Biochemist: What is the target?

Structural biologist: It is a DUF5615 domain-containing protein from Dyadobacter, possibly just one domain of it. The site combines a helical surface with loops near the N-terminus, and the binder is a nanobody.

Biochemist: These are the sequences, numbered consecutively along each chain rather than by an antibody scheme.

Target: MKSYRFLIDVNLPKNFGFFNSNDFEFVIDINGKWPDKDIWEYARQNQLVIVTKDSDFYHRSLLNQDDVKVIYLKLGNLLLRDLHIYFIKNWDAIISHLDDSKMIIAYQTSIETIVL

Starting nanobody: DVQLVESGGGLVQPGGSLRLSCAASGFTSSILFEGWFRQAPGKEREFIGAIEVGSGELYYEVSEKGRFTISRDNSKNTLYLQMNSLRPEDTAVYYCAAIDRNSTGGRFAYWGQGTLVTVSS

Modelled complex:
């Protein structure tokens, strides 16, 4: 499996030690007021996988032929602690699909992929 | 490298208690998370809970909260799982696992050999 780095969108928690490694950058640390198109372009230029709960990136992935990969989280209204548990449990399964997918749609109990 | 060794498994009667240990050795300063998993015969491995080593923050699968308690002795690099009110369905091989700072994307990259817990009269 290839090595990936991730760009965490502003609507996801930053204070989670799971993301405390060199593999994660945070939009809030770069420019928390970026429009989504600038976030997309930054990810494209830096070969980062976008991690988001925002449907805009889902729609951008479907409409663009860019090679920006997206992890789209459709987890509903999880409490913060439950979101952290979700990542601890499921992250490996989610990222195992990145080599063959342009988008991974993560639900609480299942994973859907959109192939390259 | 990180090495993990579980101990404390065994036979226990329903309603009993058992404390599992997981001793970490090697490059333990790089560990971000340690967790407990279990696998019953014929079933998928399931997550029990984890501790963020730096902060001490605990994360439990909801169904296990209240019977199982995770703690860590940082001076001994040892993770514990206290199991109370044990039931026959808790019979499984119990594994500890770790995420370190070098794990790609937050994987549990290090696993112990497992320790068997049998709950039976």
């Amino acid at each position: 499996m290839k090595s990936y780095r991730f760009l965490i969108d502003v609507n996801l928690p930053k204070n989670f030690g799971f993301f405390n490694s060199n593999d994660f950058e945070f939009v809030i640390d770069i420019n928390g007021k970026w429009p989504d198109k600038d976030i997309w372009e930054y990810a494209r230029q830096n070969q980062l996988v976008i991690v988001t709960k925002d449907s805009d990136f889902y729609h951008r992935s479907l409409l663009n032929q860019d090679d920006v990969k997206v992890i789209y989280l459709k987890l509903g209204n999880l409490l913060l602690r439950d979101l952290h548990i979700y990542f601890i449990k499921n992250w490996d399964a989610i990222i195992s699909h990145l080599d063959d997918s342009k988008m991974i749609i993560a639900y609480q109990t299942s994973i859907e992929t959109i192939v390259l | 490298d990180v090495q993990l060794v579980e101990s404390g498994g065994g036979l226990v009667q329903p309603g009993g208690s058992l404390r599992l240990s997981c001793a970490a050795s090697g490059f333990t300063s790089s560990i971000l998370f340690e967790g407990w998993f279990r696998q019953a015969p014929g079933k998928e491995r399931e997550f029990i809970g984890a501790i963020e080593v730096g902060s001490g923050e605990l994360y439990y699968e909801v169904s296990e909260k209240g019977r199982f308690t995770i703690s860590r002795d940082n001076s001994k690099n040892t993770l514990y799982l206290q199991m109370n009110s044990l039931r026959p369905e808790d019979t499984a091989v119990y594994y500890c696992a770790a995420i370190d700072r070098n794990s790609t994307g937050g994987r549990f990259a290090y696993w112990g050999q497992g320790t068997l817990v049998t709950v039976s009269s």

How do they meet?

Structural biologist: The nanobody's F33, F47, Y59 and F108 surround target I88, its I99 lies against target F18, and its E61 pairs with target K89. All structures, and all verdicts on whether binding rises, falls or holds, are computed rather than measured. Each step mutates the best nanobody so far, the template, and is compared with it. The contact partners I name are always the target's.

Biochemist: What does S103Y+T104N do in CDR3?

Structural biologist: S103 grazes D23, and T104 grazes S3, Y4, D23 and I95. The variant is level by the score, so the template stays. Y103 finds no lasting partner and N104 only brushes D23 and I95, suggesting that these side chains are peripheral.

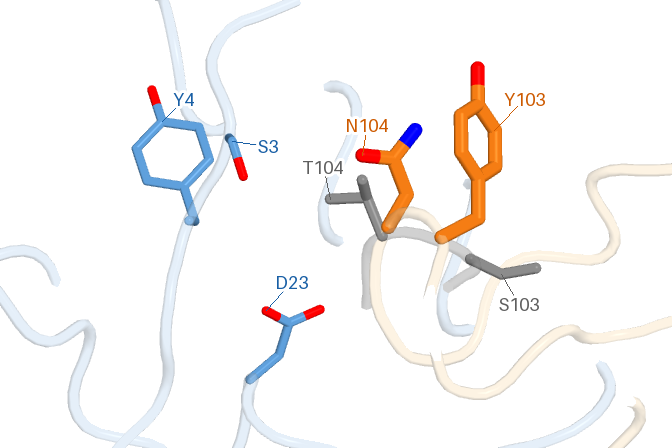
S103Y+T104N with target S3, Y4 and D23, showing old side chains in gray, new ones in orange and target residues in blue. These views use one predicted model apiece and draw its polar contacts as dashes; only those that persist from model to model count as bonds in the text.

Biochemist: And E57I+F108W?

Structural biologist: E57 in CDR2 forms a salt bridge with R81, and F108 in CDR3 rests on I88. The pair brings a predicted gain and becomes the template. I57 hardly reaches R81, while W108 keeps the I88 packing and hydrogen-bonds to that residue's backbone. The indole NH, which phenylalanine lacks, may be responsible, but neither mutation is tested alone.

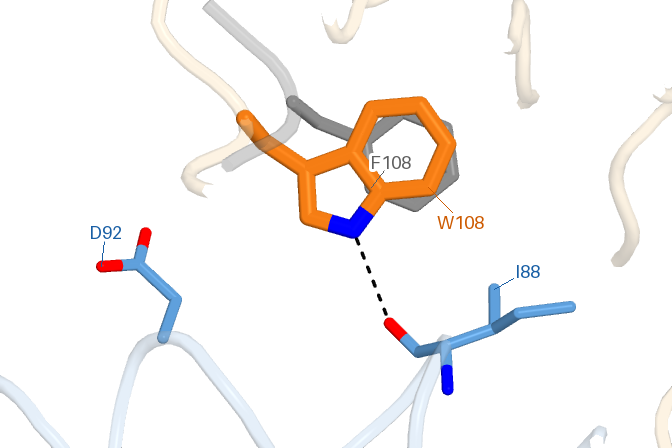
F108W with target I88 and D92.

Biochemist: What about shortening a CDR2 acid with E52D?

Structural biologist: E52 only skims G17 in this template. The mutation is predicted to stabilize the complex and is kept. D52 also skims G17, but elsewhere binder E61 now packs against K89, and binder W108 against D92. The shorter chain may let the nanobody settle differently; its own contacts offer no explanation.

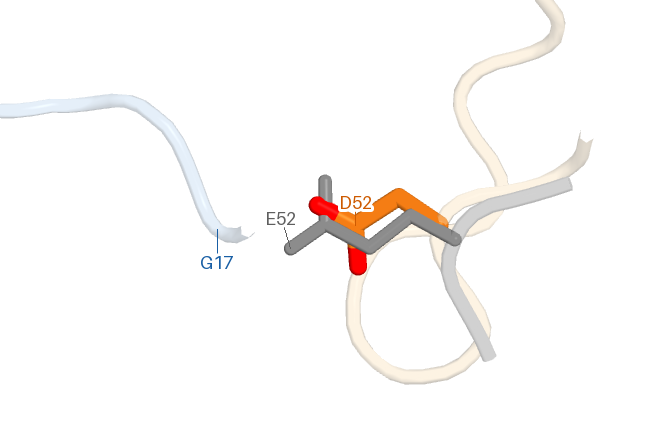
E52D beside target G17.

Biochemist: How does L32N fare in CDR1?

Structural biologist: L32 lightly touches G17, N20 and S21. Predicted binding is essentially unchanged, and leucine stays. N32 hydrogen-bonds to the G17 backbone, while binder W108 loses its packing against D92. These may cancel, or the new bond may simply replace one to water.

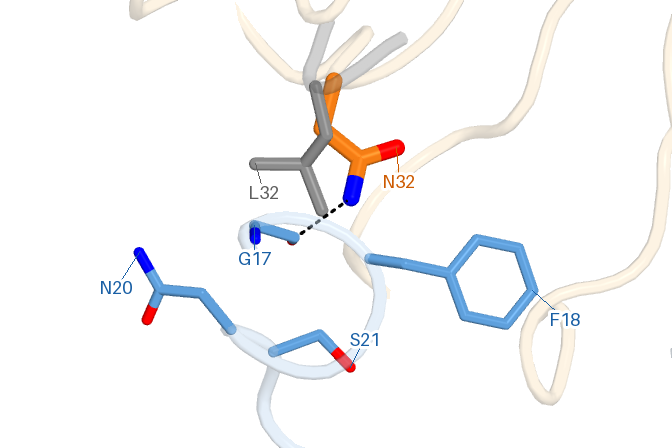
L32N with target G17, F18, N20 and S21.

Biochemist: And L32I+Y59W?

Structural biologist: L32 has those same light contacts. Y59 in CDR2 lies against R81, H84, I85 and I88, and hydrogen-bonds to H84. This variant is inferior by the score and is dropped. I32 remains marginal, and W59 covers F16, H84, I85 and I88 without the hydrogen bond. That loss may outweigh a new backbone hydrogen bond from binder T104 to D23, although L32I could contribute.

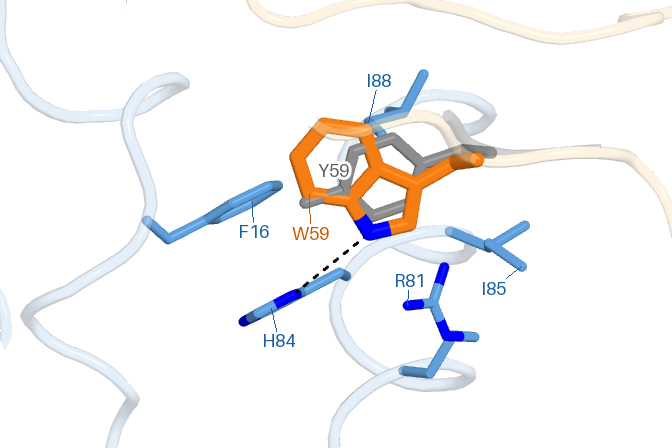
Y59W with target F16, R81, H84, I85 and I88.

Biochemist: What happens with L32N+L58E?

Structural biologist: L32 borders the target loop, and L58 in CDR2 hydrogen-bonds through its backbone to R81. The result is a tie by the score, leaving the template in place. N32 now just brushes G17, F18 and N20, and E58 has no persistent contact, so the R81 bond appears dispensable.

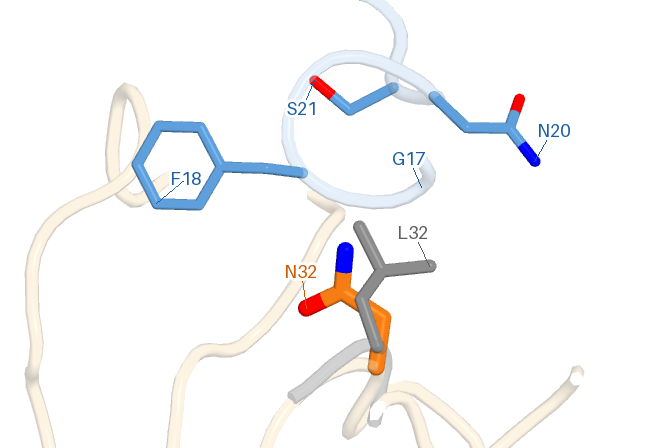
L32N alongside target G17, F18, N20 and S21.

Biochemist: What about G106L+R107N in CDR3?

Structural biologist: G106 faintly contacts F18, D23, F24, W91 and D92, while R107 leans on M1, D92 and I95. There is no clear predicted change, and neither mutation is kept. L106 takes over the arginine's partners, and N107 moves onto F18 and W91, its backbone bonding to D92. Binder R101 gains a backbone bond with N22, but binder G105 loses its bonds to D23 and W91, and binder T104 leaves S3. The loop seems to trade one arrangement for a comparable one.

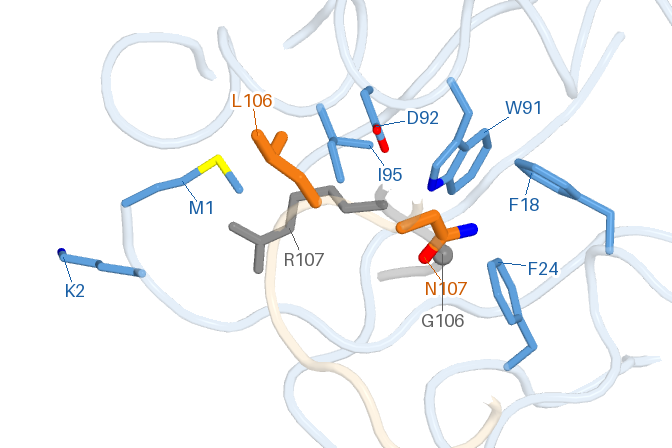
G106L+R107N with target M1, K2, F18, F24, W91, D92 and I95.

Biochemist: And L58E+Y59V?

Structural biologist: L58 supplies the backbone bond to R81, and Y59 the helix packing and H84 bond. The predicted loss is large, so the template stands. No reliable pose emerges from which to read contacts. Since L58E is tolerated alongside L32N, suspicion falls on valine, which has neither tyrosine's reach nor its hydroxyl.

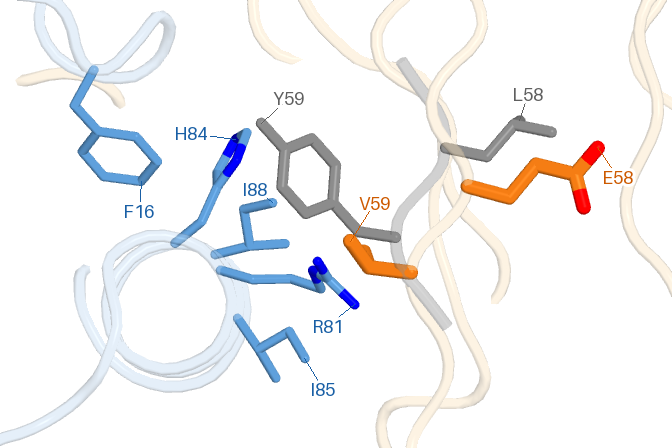
L58E+Y59V with target F16, R81, H84, I85 and I88.

Biochemist: How about two aromatic swaps, F33Y+W108Y?

Structural biologist: F33 in CDR1 sits against G17, F18 and I88. W108 both packs and hydrogen-bonds with I88 and D92. The pair is predicted to destabilize the complex severely and is discarded. The binding geometry is uncertain. A hydroxyl at 33 may be costly to bury, or tyrosine may fail to replace the indole; this step cannot separate the two.

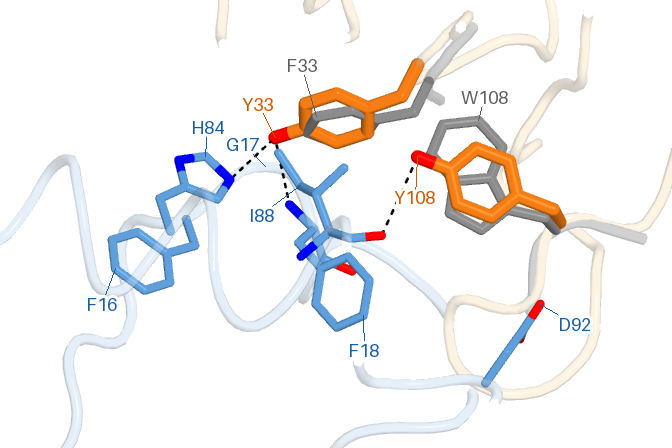
F33Y+W108Y with target F16, G17, F18, H84, I88 and D92.

Biochemist: What does G106I do alone?

Structural biologist: G106 has only its glancing contacts around F18 and W91. Isoleucine gives a predicted loss, so glycine stays. I106 does pack against F18, S21 and F24, but added contact need not help. Perhaps its beta-branched side chain strains the loop.

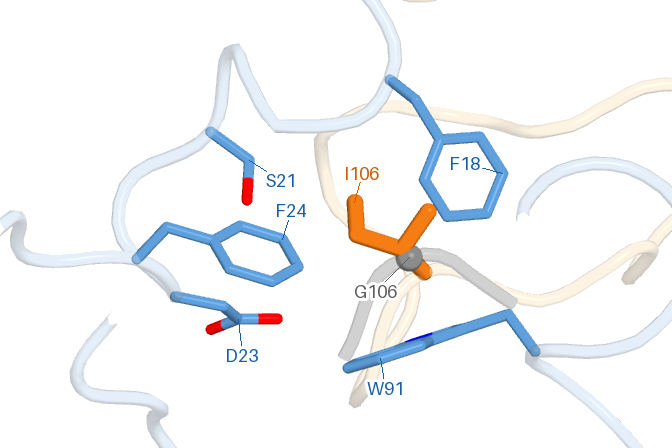
G106I with target F18, S21, D23, F24 and W91.

Biochemist: And L58I+Y59F?

Structural biologist: L58 bonds to R81, and Y59 to H84 while lying along the helix. The variant is far inferior by the score and is set aside. I58 keeps the backbone bond and F59 the packing, but the H84 bond disappears. Binder R107 gains a salt bridge to D92 as binder W108 loses its packing there. The missing hydroxyl is the likeliest cause, consistent with the tryptophan and valine variants, though position 59 never changes alone.

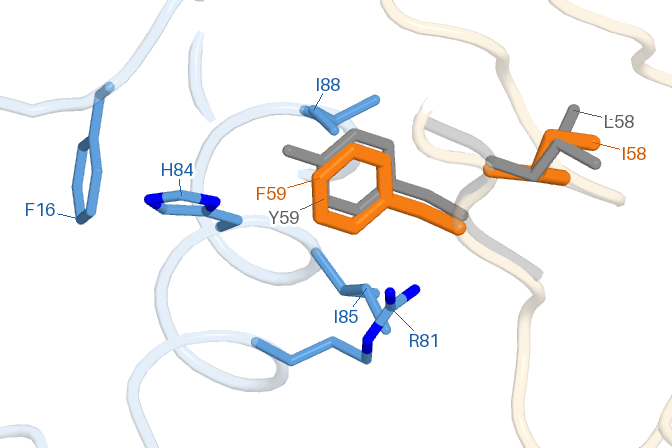
L58I+Y59F with target F16, R81, H84, I85 and I88.

Biochemist: What comes of D52T+R107N?

Structural biologist: D52 grazes G17, and R107 lies across M1, D92 and I95. A large predicted loss leaves the template unchanged. The nanobody cannot be placed with confidence. Position 52 may prefer an acid, or R107N may be tolerable only when leucine at 106 fills the vacated spot.

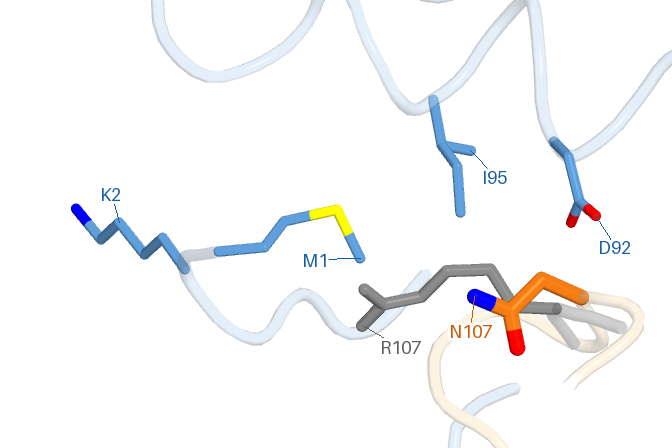
R107N with target M1, K2, D92 and I95.

Biochemist: And L58T+D100T?

Structural biologist: L58 has its R81 bond, while D100 in CDR3 has no stable partner. This pair is superior by the score and becomes the template. T58 retains the backbone bond, and T100 just reaches S21. The contacts do not explain the result, and neither mutation can take sole credit.

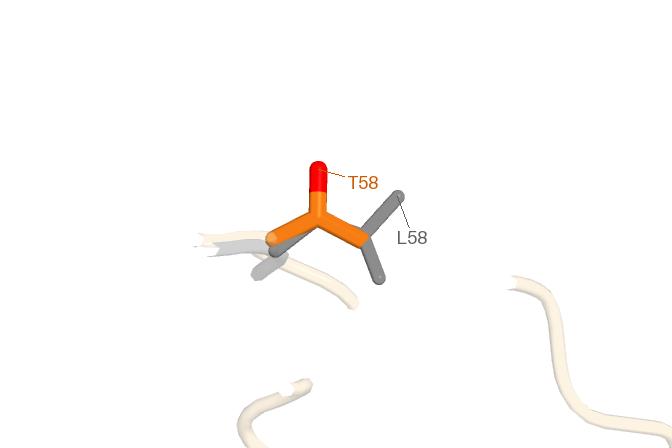
L58T, with no target residue near enough to be drawn.

Biochemist: What about I99W+R101Q in CDR3?

Structural biologist: I99 rests on F18, and R101 hydrogen-bonds to N20. These mutations are predicted to destabilize the complex greatly and are not kept. W99 still meets F18, but Q101 has no regular contact. Crowding by tryptophan, the lost hydrogen bond, or both could be responsible.

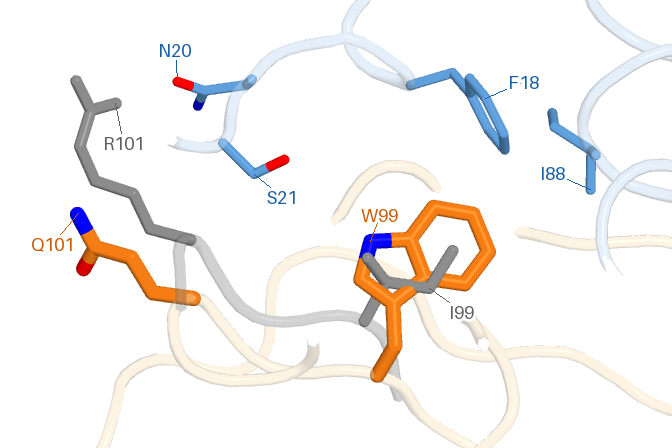
I99W+R101Q with target F18, N20, S21 and I88.

Biochemist: How does E34M+G106A do?

Structural biologist: E34 in CDR1 makes no sustained contact, and G106 skims F18, S21, F24, W91 and D92. There is a predicted gain, and both enter the template. M34 also stays off the target, while A106 brushes M1, D92 and I95. Methionine might improve the nanobody's internal packing, or alanine might favor a different loop shape, but their effects are not separated.

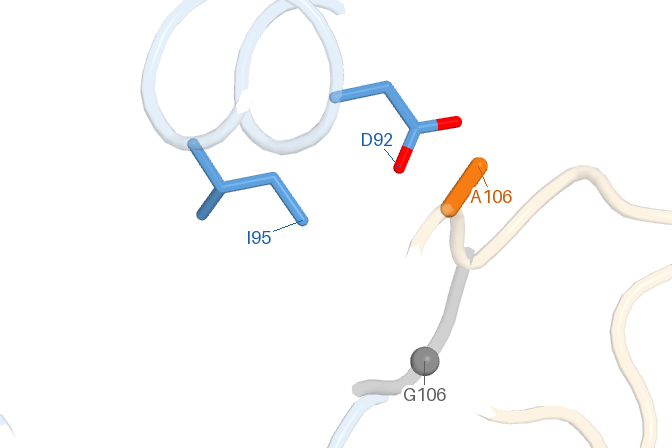
G106A with target D92 and I95, the old binder overlaid on the new pose.

Biochemist: And G105P+R107L?

Structural biologist: G105 lightly touches M1, D23 and I95. In this template R107 lies against F18, F24 and W91, hydrogen-bonds to the F18 backbone, and bonds through its own backbone to D92. The variant is far inferior by the score and is dropped. P105 packs against M1. L107 keeps the F18 and W91 packing and the D92 bond, but loses F24 and the bond to F18. Leucine's side chain cannot donate that bond, and proline may also restrict the loop.

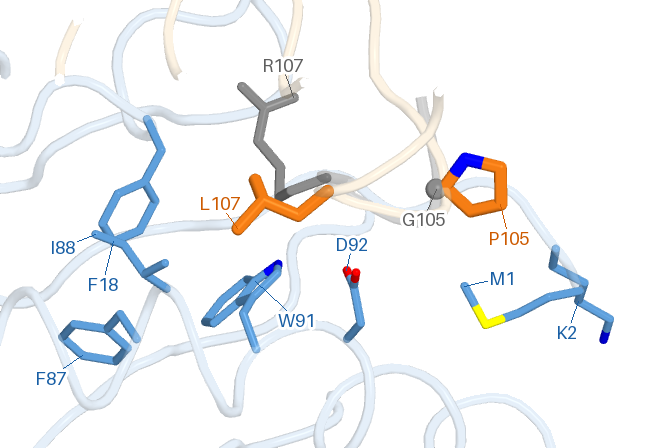
G105P+R107L with target M1, K2, F18, F87, I88, W91 and D92.

Biochemist: Which design ranks highest overall?

Structural biologist: The one carrying E34M+E52D+E57I+L58T+D100T+G106A+F108W. It is far superior to the start by the score, and its interface is predicted with confidence.

Its sequence is: DVQLVESGGGLVQPGGSLRLSCAASGFTSSILFMGWFRQAPGKEREFIGAIDVGSGITYYEVSEKGRFTISRDNSKNTLYLQMNSLRPEDTAVYYCAAITRNSTGARWAYWGQGTLVTVSS

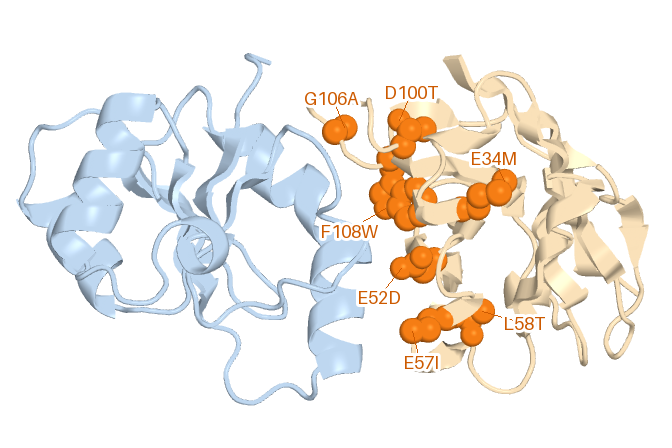
The whole final complex, with the target pale blue, the binder pale orange and side chains that differ from the start as orange spheres.

Biochemist: So what does this target want from a binder?

Structural biologist: The predictions favor an aromatic cluster around target I88, made of binder F33, F47, Y59 and W108. Two of these also offer hydrogen bonds: Y59 to target H84, and W108 to the I88 backbone. Binder E61 supplies an acid for target K89. On the loop side, the favored design sets an aliphatic I99 against target F18, and an arginine at 107 that both lies along the target's aromatic rings and bonds to the F18 backbone.

Around that core, the predictions prefer aspartate to glutamate at binder position 52, and favor M34 with A106 and T58 with T100 as pairs. Positions 32, 58, 103 and 104 appear more forgiving. They argue against isoleucine at 106 and, on the evidence of paired mutations, against replacing Y59, or introducing F33Y+W108Y, D52T+R107N, I99W+R101Q or G105P+R107L. Where a side chain both packs and hydrogen-bonds, they favor preserving both roles.